Editing a minibinder against 3-oxoacyl-ACP synthase

The target is 3-oxoacyl-ACP synthase from Flavobacteriaceae.

Target sequence: MNRKELKQLVLNVLNNQIEAIQKQISSLSEDAQNDAKSSAGDKHETGLAMMHLEQEKLNAKLIELLDMQQIALKLSENKTIEKVVLGSIVKTNKAVFYLSVPMQPVNYKNTQVFCVSVHAPLIQHLLNKEIGHQVTFNNIPYKILEIY

Starting binder: QEESVEEILAAALDYYRRERRARGLRDGEESSRRLEAFLAQAREFARRHSPEDLIIYLYAMGYSLLQ

Co-folded model of the target and the binder:
Amino acid sequence: MNRKELKQLVLNVLNNQIEAIQKQISSLSEDAQNDAKSSAGDKHETGLAMMHLEQEKLNAKLIELLDMQQIALKLSENKTIEKVVLGSIVKTNKAVFYLSVPMQPVNYKNTQVFCVSVHAPLIQHLLNKEIGHQVTFNNIPYKILEIY
Amino acid sequence: QEESVEEILAAALDYYRRERRARGLRDGEESSRRLEAFLAQAREFARRHSPEDLIIYLYAMGYSLLQ
Repeated sequence: MNRKELKQLVLNVLNNQIEAIQKQISSLSEDAQNDAKSSAGDKHETGLAMMHLEQEKLNAKLIELLDMQQIALKLSENKTIEKVVLGSIVKTNKAVFYLSVPMQPVNYKNTQVFCVSVHAPLIQHLLNKEIGHQVTFNNIPYKILEIY
Repeated sequence: QEESVEEILAAALDYYRRERRARGLRDGEESSRRLEAFLAQAREFARRHSPEDLIIYLYAMGYSLLQ
């Protein structure tokens, strides 16, 4: 497992999502501007309110993605890592985790990798542990096999 | 594991609701929307993965529900 390659994969996913969200925000801003030029009745005011709610939702998602991008940019690529910490790749008997930022699992060299936050409930039980440590969470036993 | 996908999702929903209450987080439209969106994603994930993988997904990916 290579932390530099996984970091780049995560950044590529985030950059694509950021670009897509930015395009959606721009398109919605233009639609809202055009709609505001129309004379209003109750239906028009309701339509503008729904557009503003969607704008707020998209902006919140963009902020979330930008925060994740900043975390991902700072992830260690070459430093030796011996414990389960942010930036580590953790192979267990059940799954492979990349402690980075949360997103849908990725395929890395035919291996499914769960890209996860250090704040996730399962991950909190693994934090700061070393190879050989075992924990049972929700009736599933996890043993740390390798840390990269 | 003999639980159906819906039983696994219901257990996770109960877990996150209890955790939110324990952390003093307020429930509202935004938290309900996030929860429903997450459960929809988990159902889609379950279509192509084992029940054990679904459990891993739910508790490794659900951190946004505790914000």

All structures and binding outcomes here are computed predictions, untested by experiment.

The first mutant carries D53Q, in helix 3 of the binder, where D53 only grazes target Q112 and F114. The short version for D53Q: likely better binding. Q53 hydrogen-bonds to target Q112, perhaps because the longer, neutral side chain reaches it more easily. This mutant becomes the template, the design on which further edits are made.

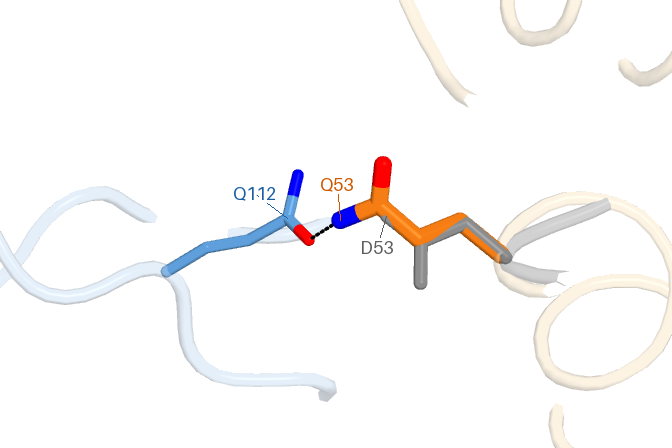
D53Q beside target Q112, with the old side chain gray, the new one orange and the target blue. In every panel, a dashed line is a polar contact in that particular model; a bond that most other predictions lack is treated as absent in the text.

F45L/L66V changes helix 2's F45, which rests on target P105 and F114, and helix 3's L66, which rests on target P121. Versus the template, this mutant is probably a far weaker binder. L45 keeps only P105, V66 merely brushes target H119, and binder Y57 stops packing against target Q104. Both smaller side chains may leave gaps, though their effects cannot be separated.

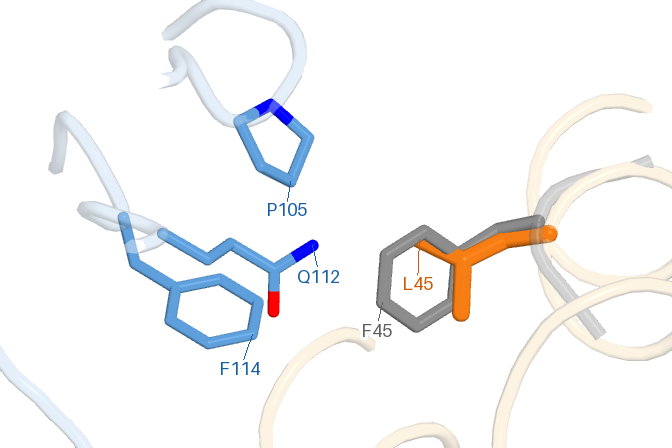
F45L with target P105, Q112 and F114.

Y16E/M61R replaces helix 1's Y16, against target P121, and helix 3's M61, against target P102 and M103. Probably, the pair leaves the binder holding the target less tightly. E16 makes no lasting contact, while R61 keeps M103 and hydrogen-bonds to its backbone but loses P102. The new bond apparently cannot repay the lost nonpolar packing.

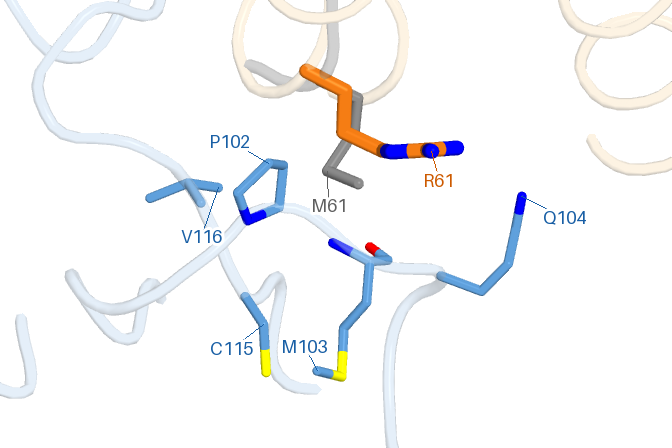
M61R with target P102, M103, Q104, C115 and V116.

I56Q alters a helix 3 residue nestled among target K94, A95, F97, F114 and Y142. Against the target, I56Q is predicted to make a much worse binder. Q56 hydrogen-bonds to Y142 but loses F97, and binder E52, I55 and Y59 also lose packing. A polar amide probably suits this largely hydrophobic pocket poorly.

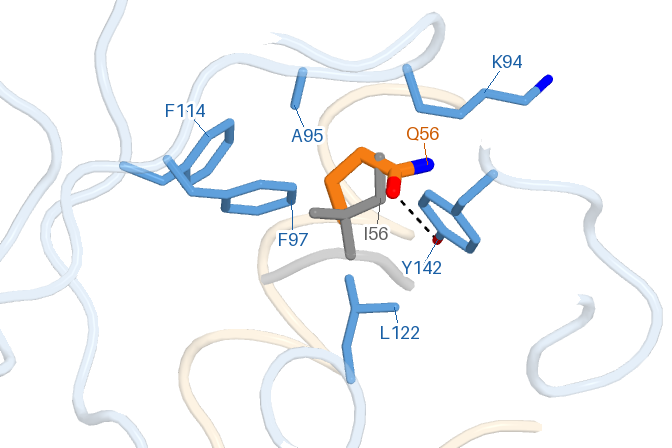
I56Q among target K94, A95, F97, F114 and Y142.

E52D shortens a helix 3 glutamate that lies along target K94 and forms a salt bridge with it. The mutant's modelled grip on the target is looser than before. D52 has no stable contact, suggesting that negative charge helps only if it can reach the lysine.

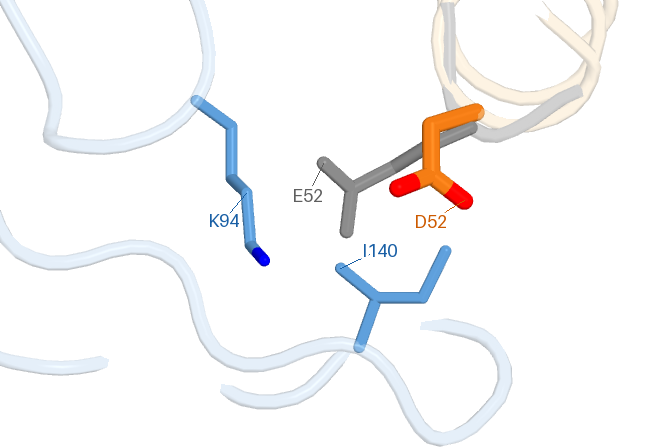
E52D with target K94 and I140.

Y15V, in helix 1, replaces a ring that leans on target P121. The edit is expected to render the binder less potent at binding. V15 makes no persistent contact. Aromatic rings stack well on proline, and valine is probably too short to substitute.

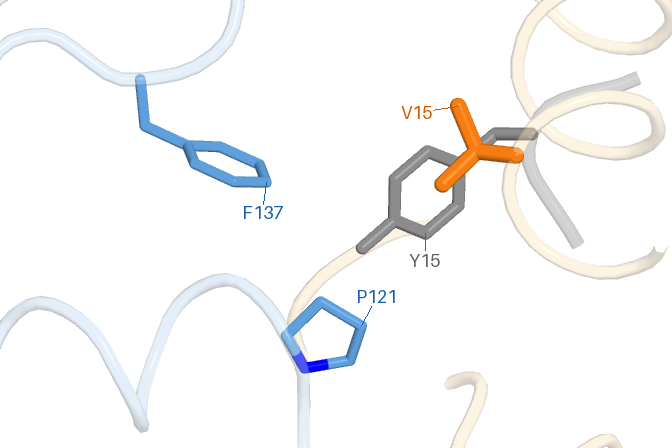
Y15V with target P121 and F137.

Y16V/A60Y changes Y16, on target P121, and helix 3's A60, which lightly touches target F97, V116, A120 and L122. In short, binding is likely far worse. The binder can no longer be placed reliably, so its new contacts are unknown. Tyrosine may overfill the space around alanine, but removing Y16 could also contribute.

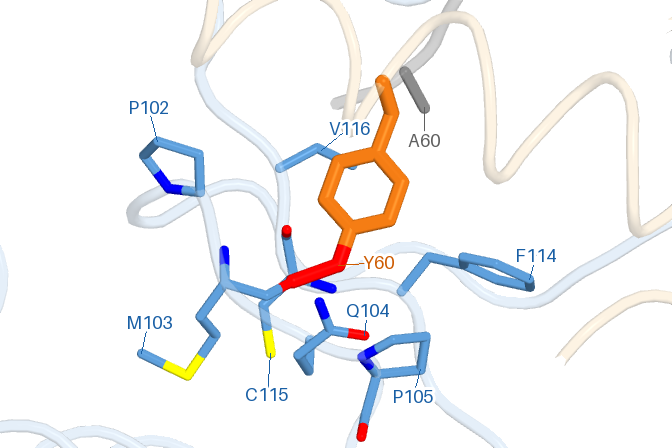
A60Y with target P102 to P105 and F114 to V116.

E52K reverses the charge of the residue paired with target K94. Compared with the template, this mutant is probably the weaker binder. K52 puts a positive charge near K94, presumably trading attraction for repulsion.

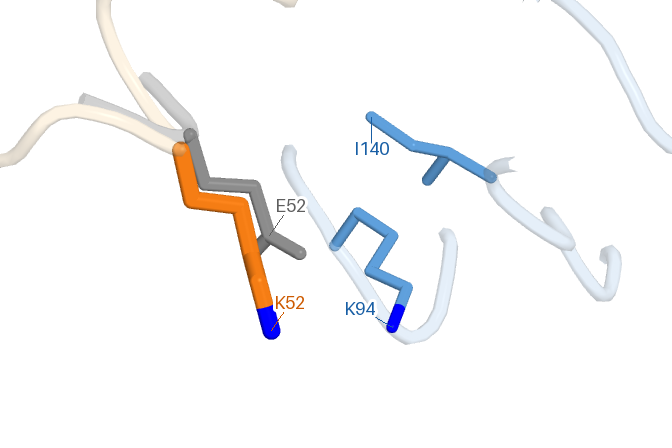
E52K with target K94 and I140.

E52N gives that same partner of target K94 a neutral amide. It probably leaves the binder attached less tightly. N52 just skims target I140 and forms no salt bridge. Together, the substitutions suggest that position 52 needs both length and negative charge.

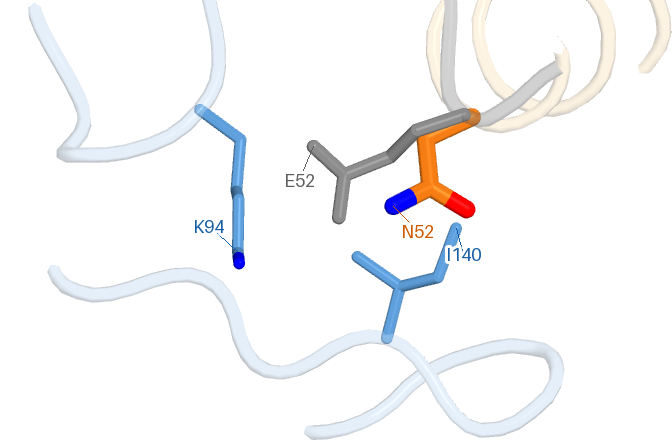
E52N with target K94 and I140.

H49N/Y63S changes loop residue H49, hydrogen-bonded to target Q112, and helix 3's Y63, lying against target S117, H119 and A120. Against the target, the pair makes for a better predicted binder. N49 preserves the Q112 bond, and S63 keeps H119 and A120 without S117. A smaller residue may sit more comfortably by this target loop, but the contacts do not explain the gain, and neither edit is tested alone. The template is now D53Q/H49N/Y63S.

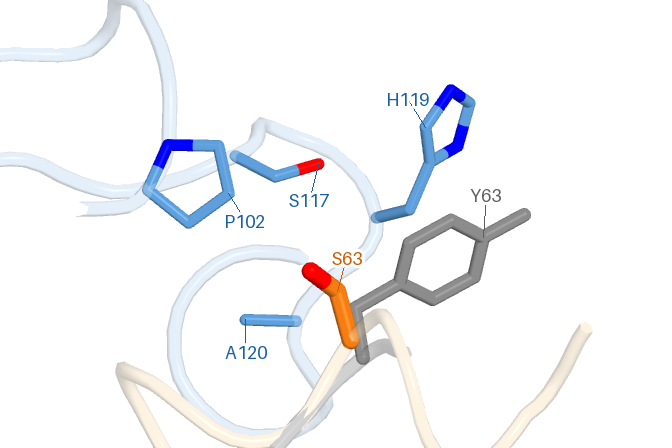
Y63S with target P102, S117, H119 and A120.

S64P replaces a serine near the end of helix 3 that has no regular target contact. The predicted grip is about as tight as before. P64 settles against target P102, a gain perhaps offset by proline's poor fit in helices. The template keeps S64.

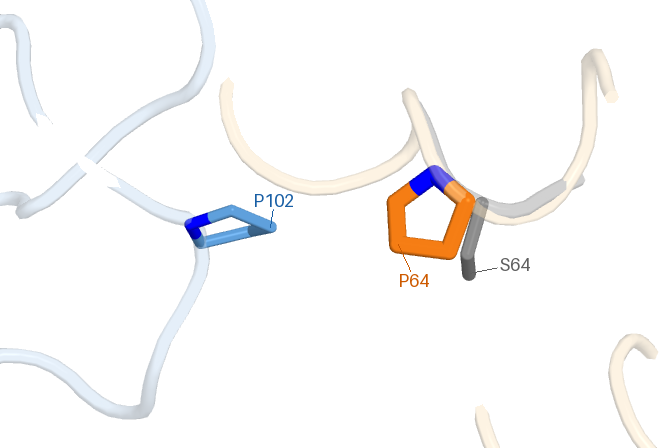
S64P with target P102.

E52V/I56R changes E52, which pairs with target K94 and now also touches target I140, and I56, in the pocket lined by target F97, F114 and Y142. The edits render the binder far less potent in the prediction. No trustworthy bound arrangement emerges. Removing a salt bridge while pushing a charge into a hydrophobic pocket is a plausible cause.

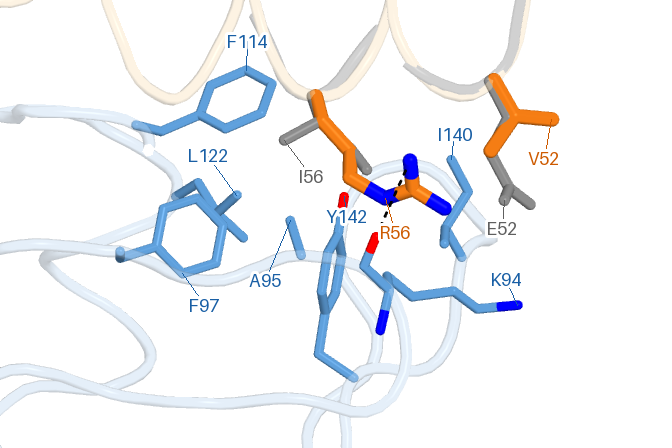
E52V/I56R with target K94, F97, F114, I140 and Y142.

Y57I replaces a helix 3 tyrosine that hydrogen-bonds to target Q104 and presses against it, P105 and F114. The short version for Y57I: likely much worse binding. I57 retains only F114. Binder F45 also loses P105, while binder N49 and Q53 lose hydrogen bonds to target Q112 and the target K94 backbone, respectively. The tyrosine seems to hold its neighbors in position.

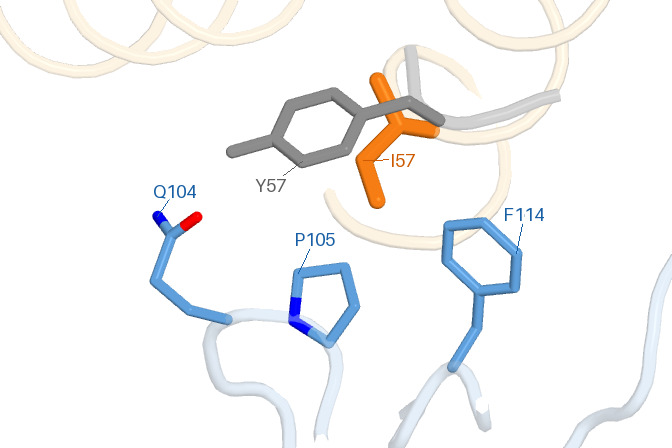
Y57I with target Q104, P105 and F114.

Y16L/M61I changes Y16, on target P121, and M61, now on target P102, M103 and F114. Versus the template, this mutant is probably much the weaker binder. L16 loses contact, and I61 keeps F114 but trades P102 and M103 for target P105. Hydrophobicity alone seems insufficient, with shape mattering at one or both positions.

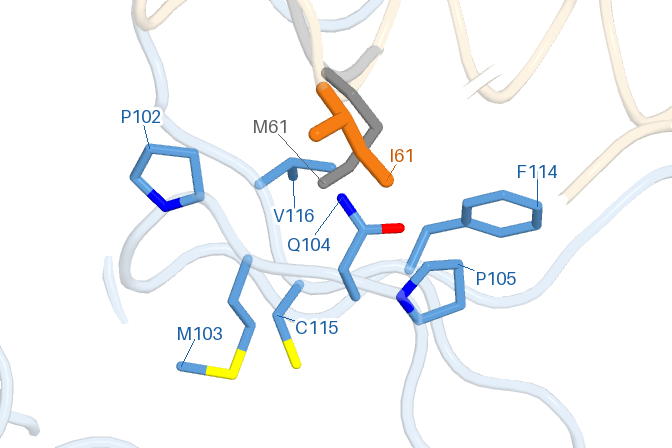
M61I with target P102, M103, P105 and F114.

E7R/R47K alters residues in helices 1 and 2 that make no sustained target contact. Probably, it leaves the binder holding about as tightly. Neither new side chain engages the target, which likely explains the tolerance. The template stays as it is.

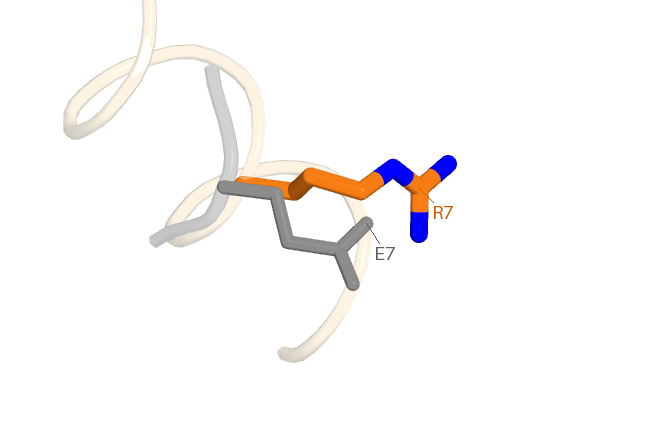
E7R, with no target residue close enough to draw.

R33E reverses a helix 2 charge that has no steady partner on the target. It is predicted to make for an essentially unchanged binder and is not kept. E33 grazes target K57, apparently too lightly to help, and binder Y59 loses a hydrogen bond to target N138.

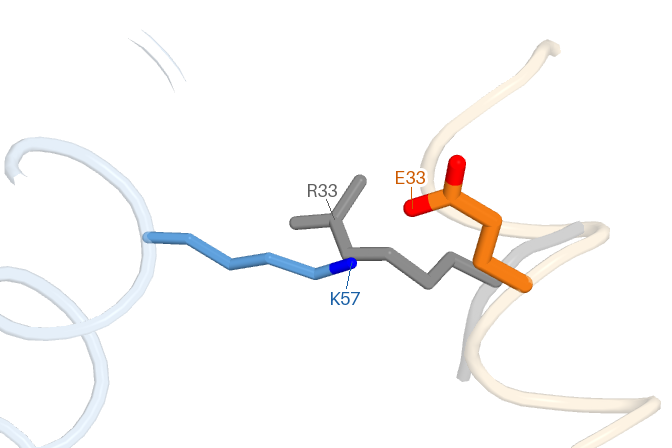
R33E with target K57.

E52D/Y59I shortens the partner of target K94 and replaces helix 3's Y59, which lies on target F137 and N138, hydrogen-bonds to N138 and shares a backbone hydrogen bond with target L122. The modelled grip is far looser than before. D52 disengages, I59 touches L122 and F137 without the hydrogen bonds, and binder Y15 and Y16 leave target P121. Since E52D alone cost less on the earlier template, Y59I probably adds damage, perhaps by shifting how the binder sits.

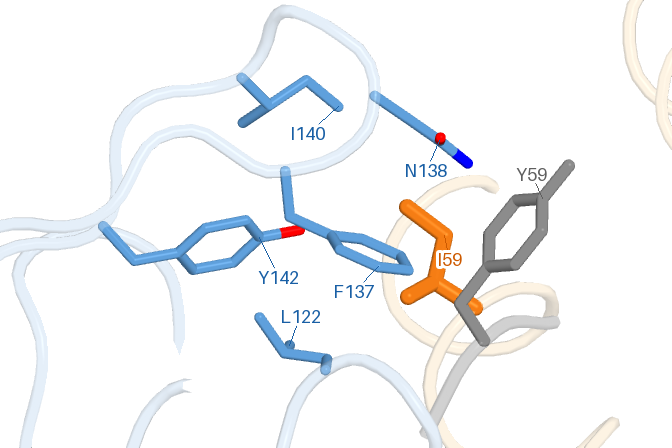
Y59I with target L122, F137, N138, I140 and Y142.

R47K alone swaps one positive residue for another at a helix 2 site without stable target contact. It is expected to render the binder neither more nor less potent and is not kept. K47 also stays clear of the target. Binder Y59 loses its bond to target N138, suggesting that this bond is dispensable.

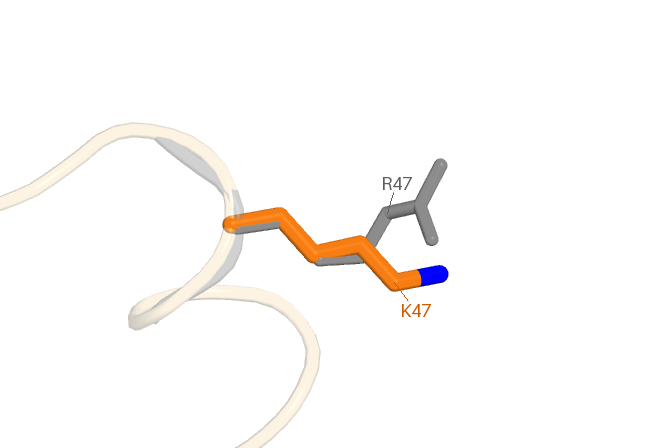
R47K, with no target residue close enough to draw.

E7R/R33E combines charge reversals at helix 1 and helix 2 sites that lack lasting target contacts. In short, there is likely no change in binding, and the template stands. Neither new residue engages the target. Binder Y59 loses its bond to target N138 and binder M61 loses target P102, apparently at little cost.

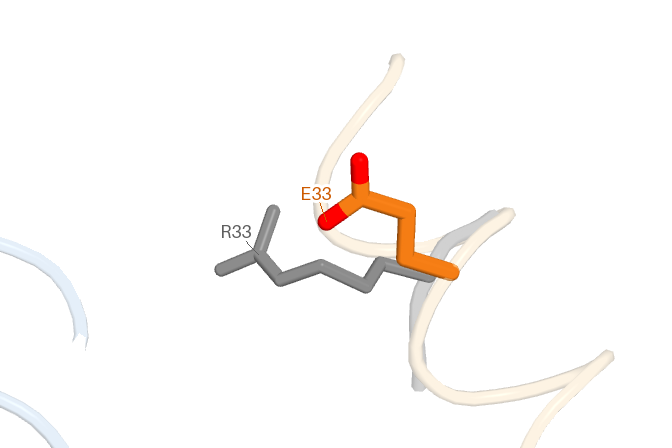
R33E, with no target residue close enough to draw.

The best design overall is H49N/D53Q/Y63S, with a confidently modelled interface and far better predicted binding than the starting binder.

Final sequence: QEESVEEILAAALDYYRRERRARGLRDGEESSRRLEAFLAQAREFARRNSPEQLIIYLYAMGSSLLQ

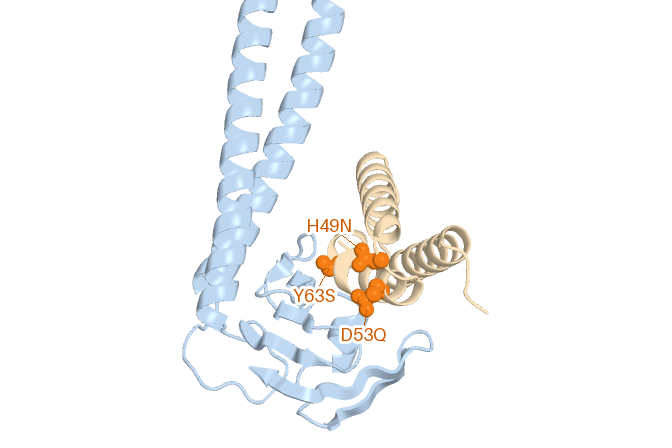
The final complex, with the target pale blue, the binder pale orange and the side chains changed by H49N/D53Q/Y63S as orange spheres.

The predictions favor an interface carried by binder helix 3. Position 56 wants a hydrophobic side chain such as isoleucine among target F97, F114 and Y142. Position 57 wants tyrosine against target Q104, P105 and F114, and position 52 wants glutamate to reach target K94. From helix 1, an aromatic ring at 15 is favored on target P121. Combined edits suggest, less directly, keeping binder Y16, F45 and Y59 aromatic, A60 small, and the nonpolar reach of M61 and L66.

Around this core, the predictions favor neutral polar binder residues: glutamine at 53, within hydrogen-bonding reach of target Q112 or the K94 backbone, and asparagine at 49 together with serine at 63. They disfavor polar or charged groups at 56, a shorter or positive side chain at 52, and aliphatic replacements for the rings at 15 and 57. The edits at binder positions 7, 33, 47 and 64 offer no predicted gain.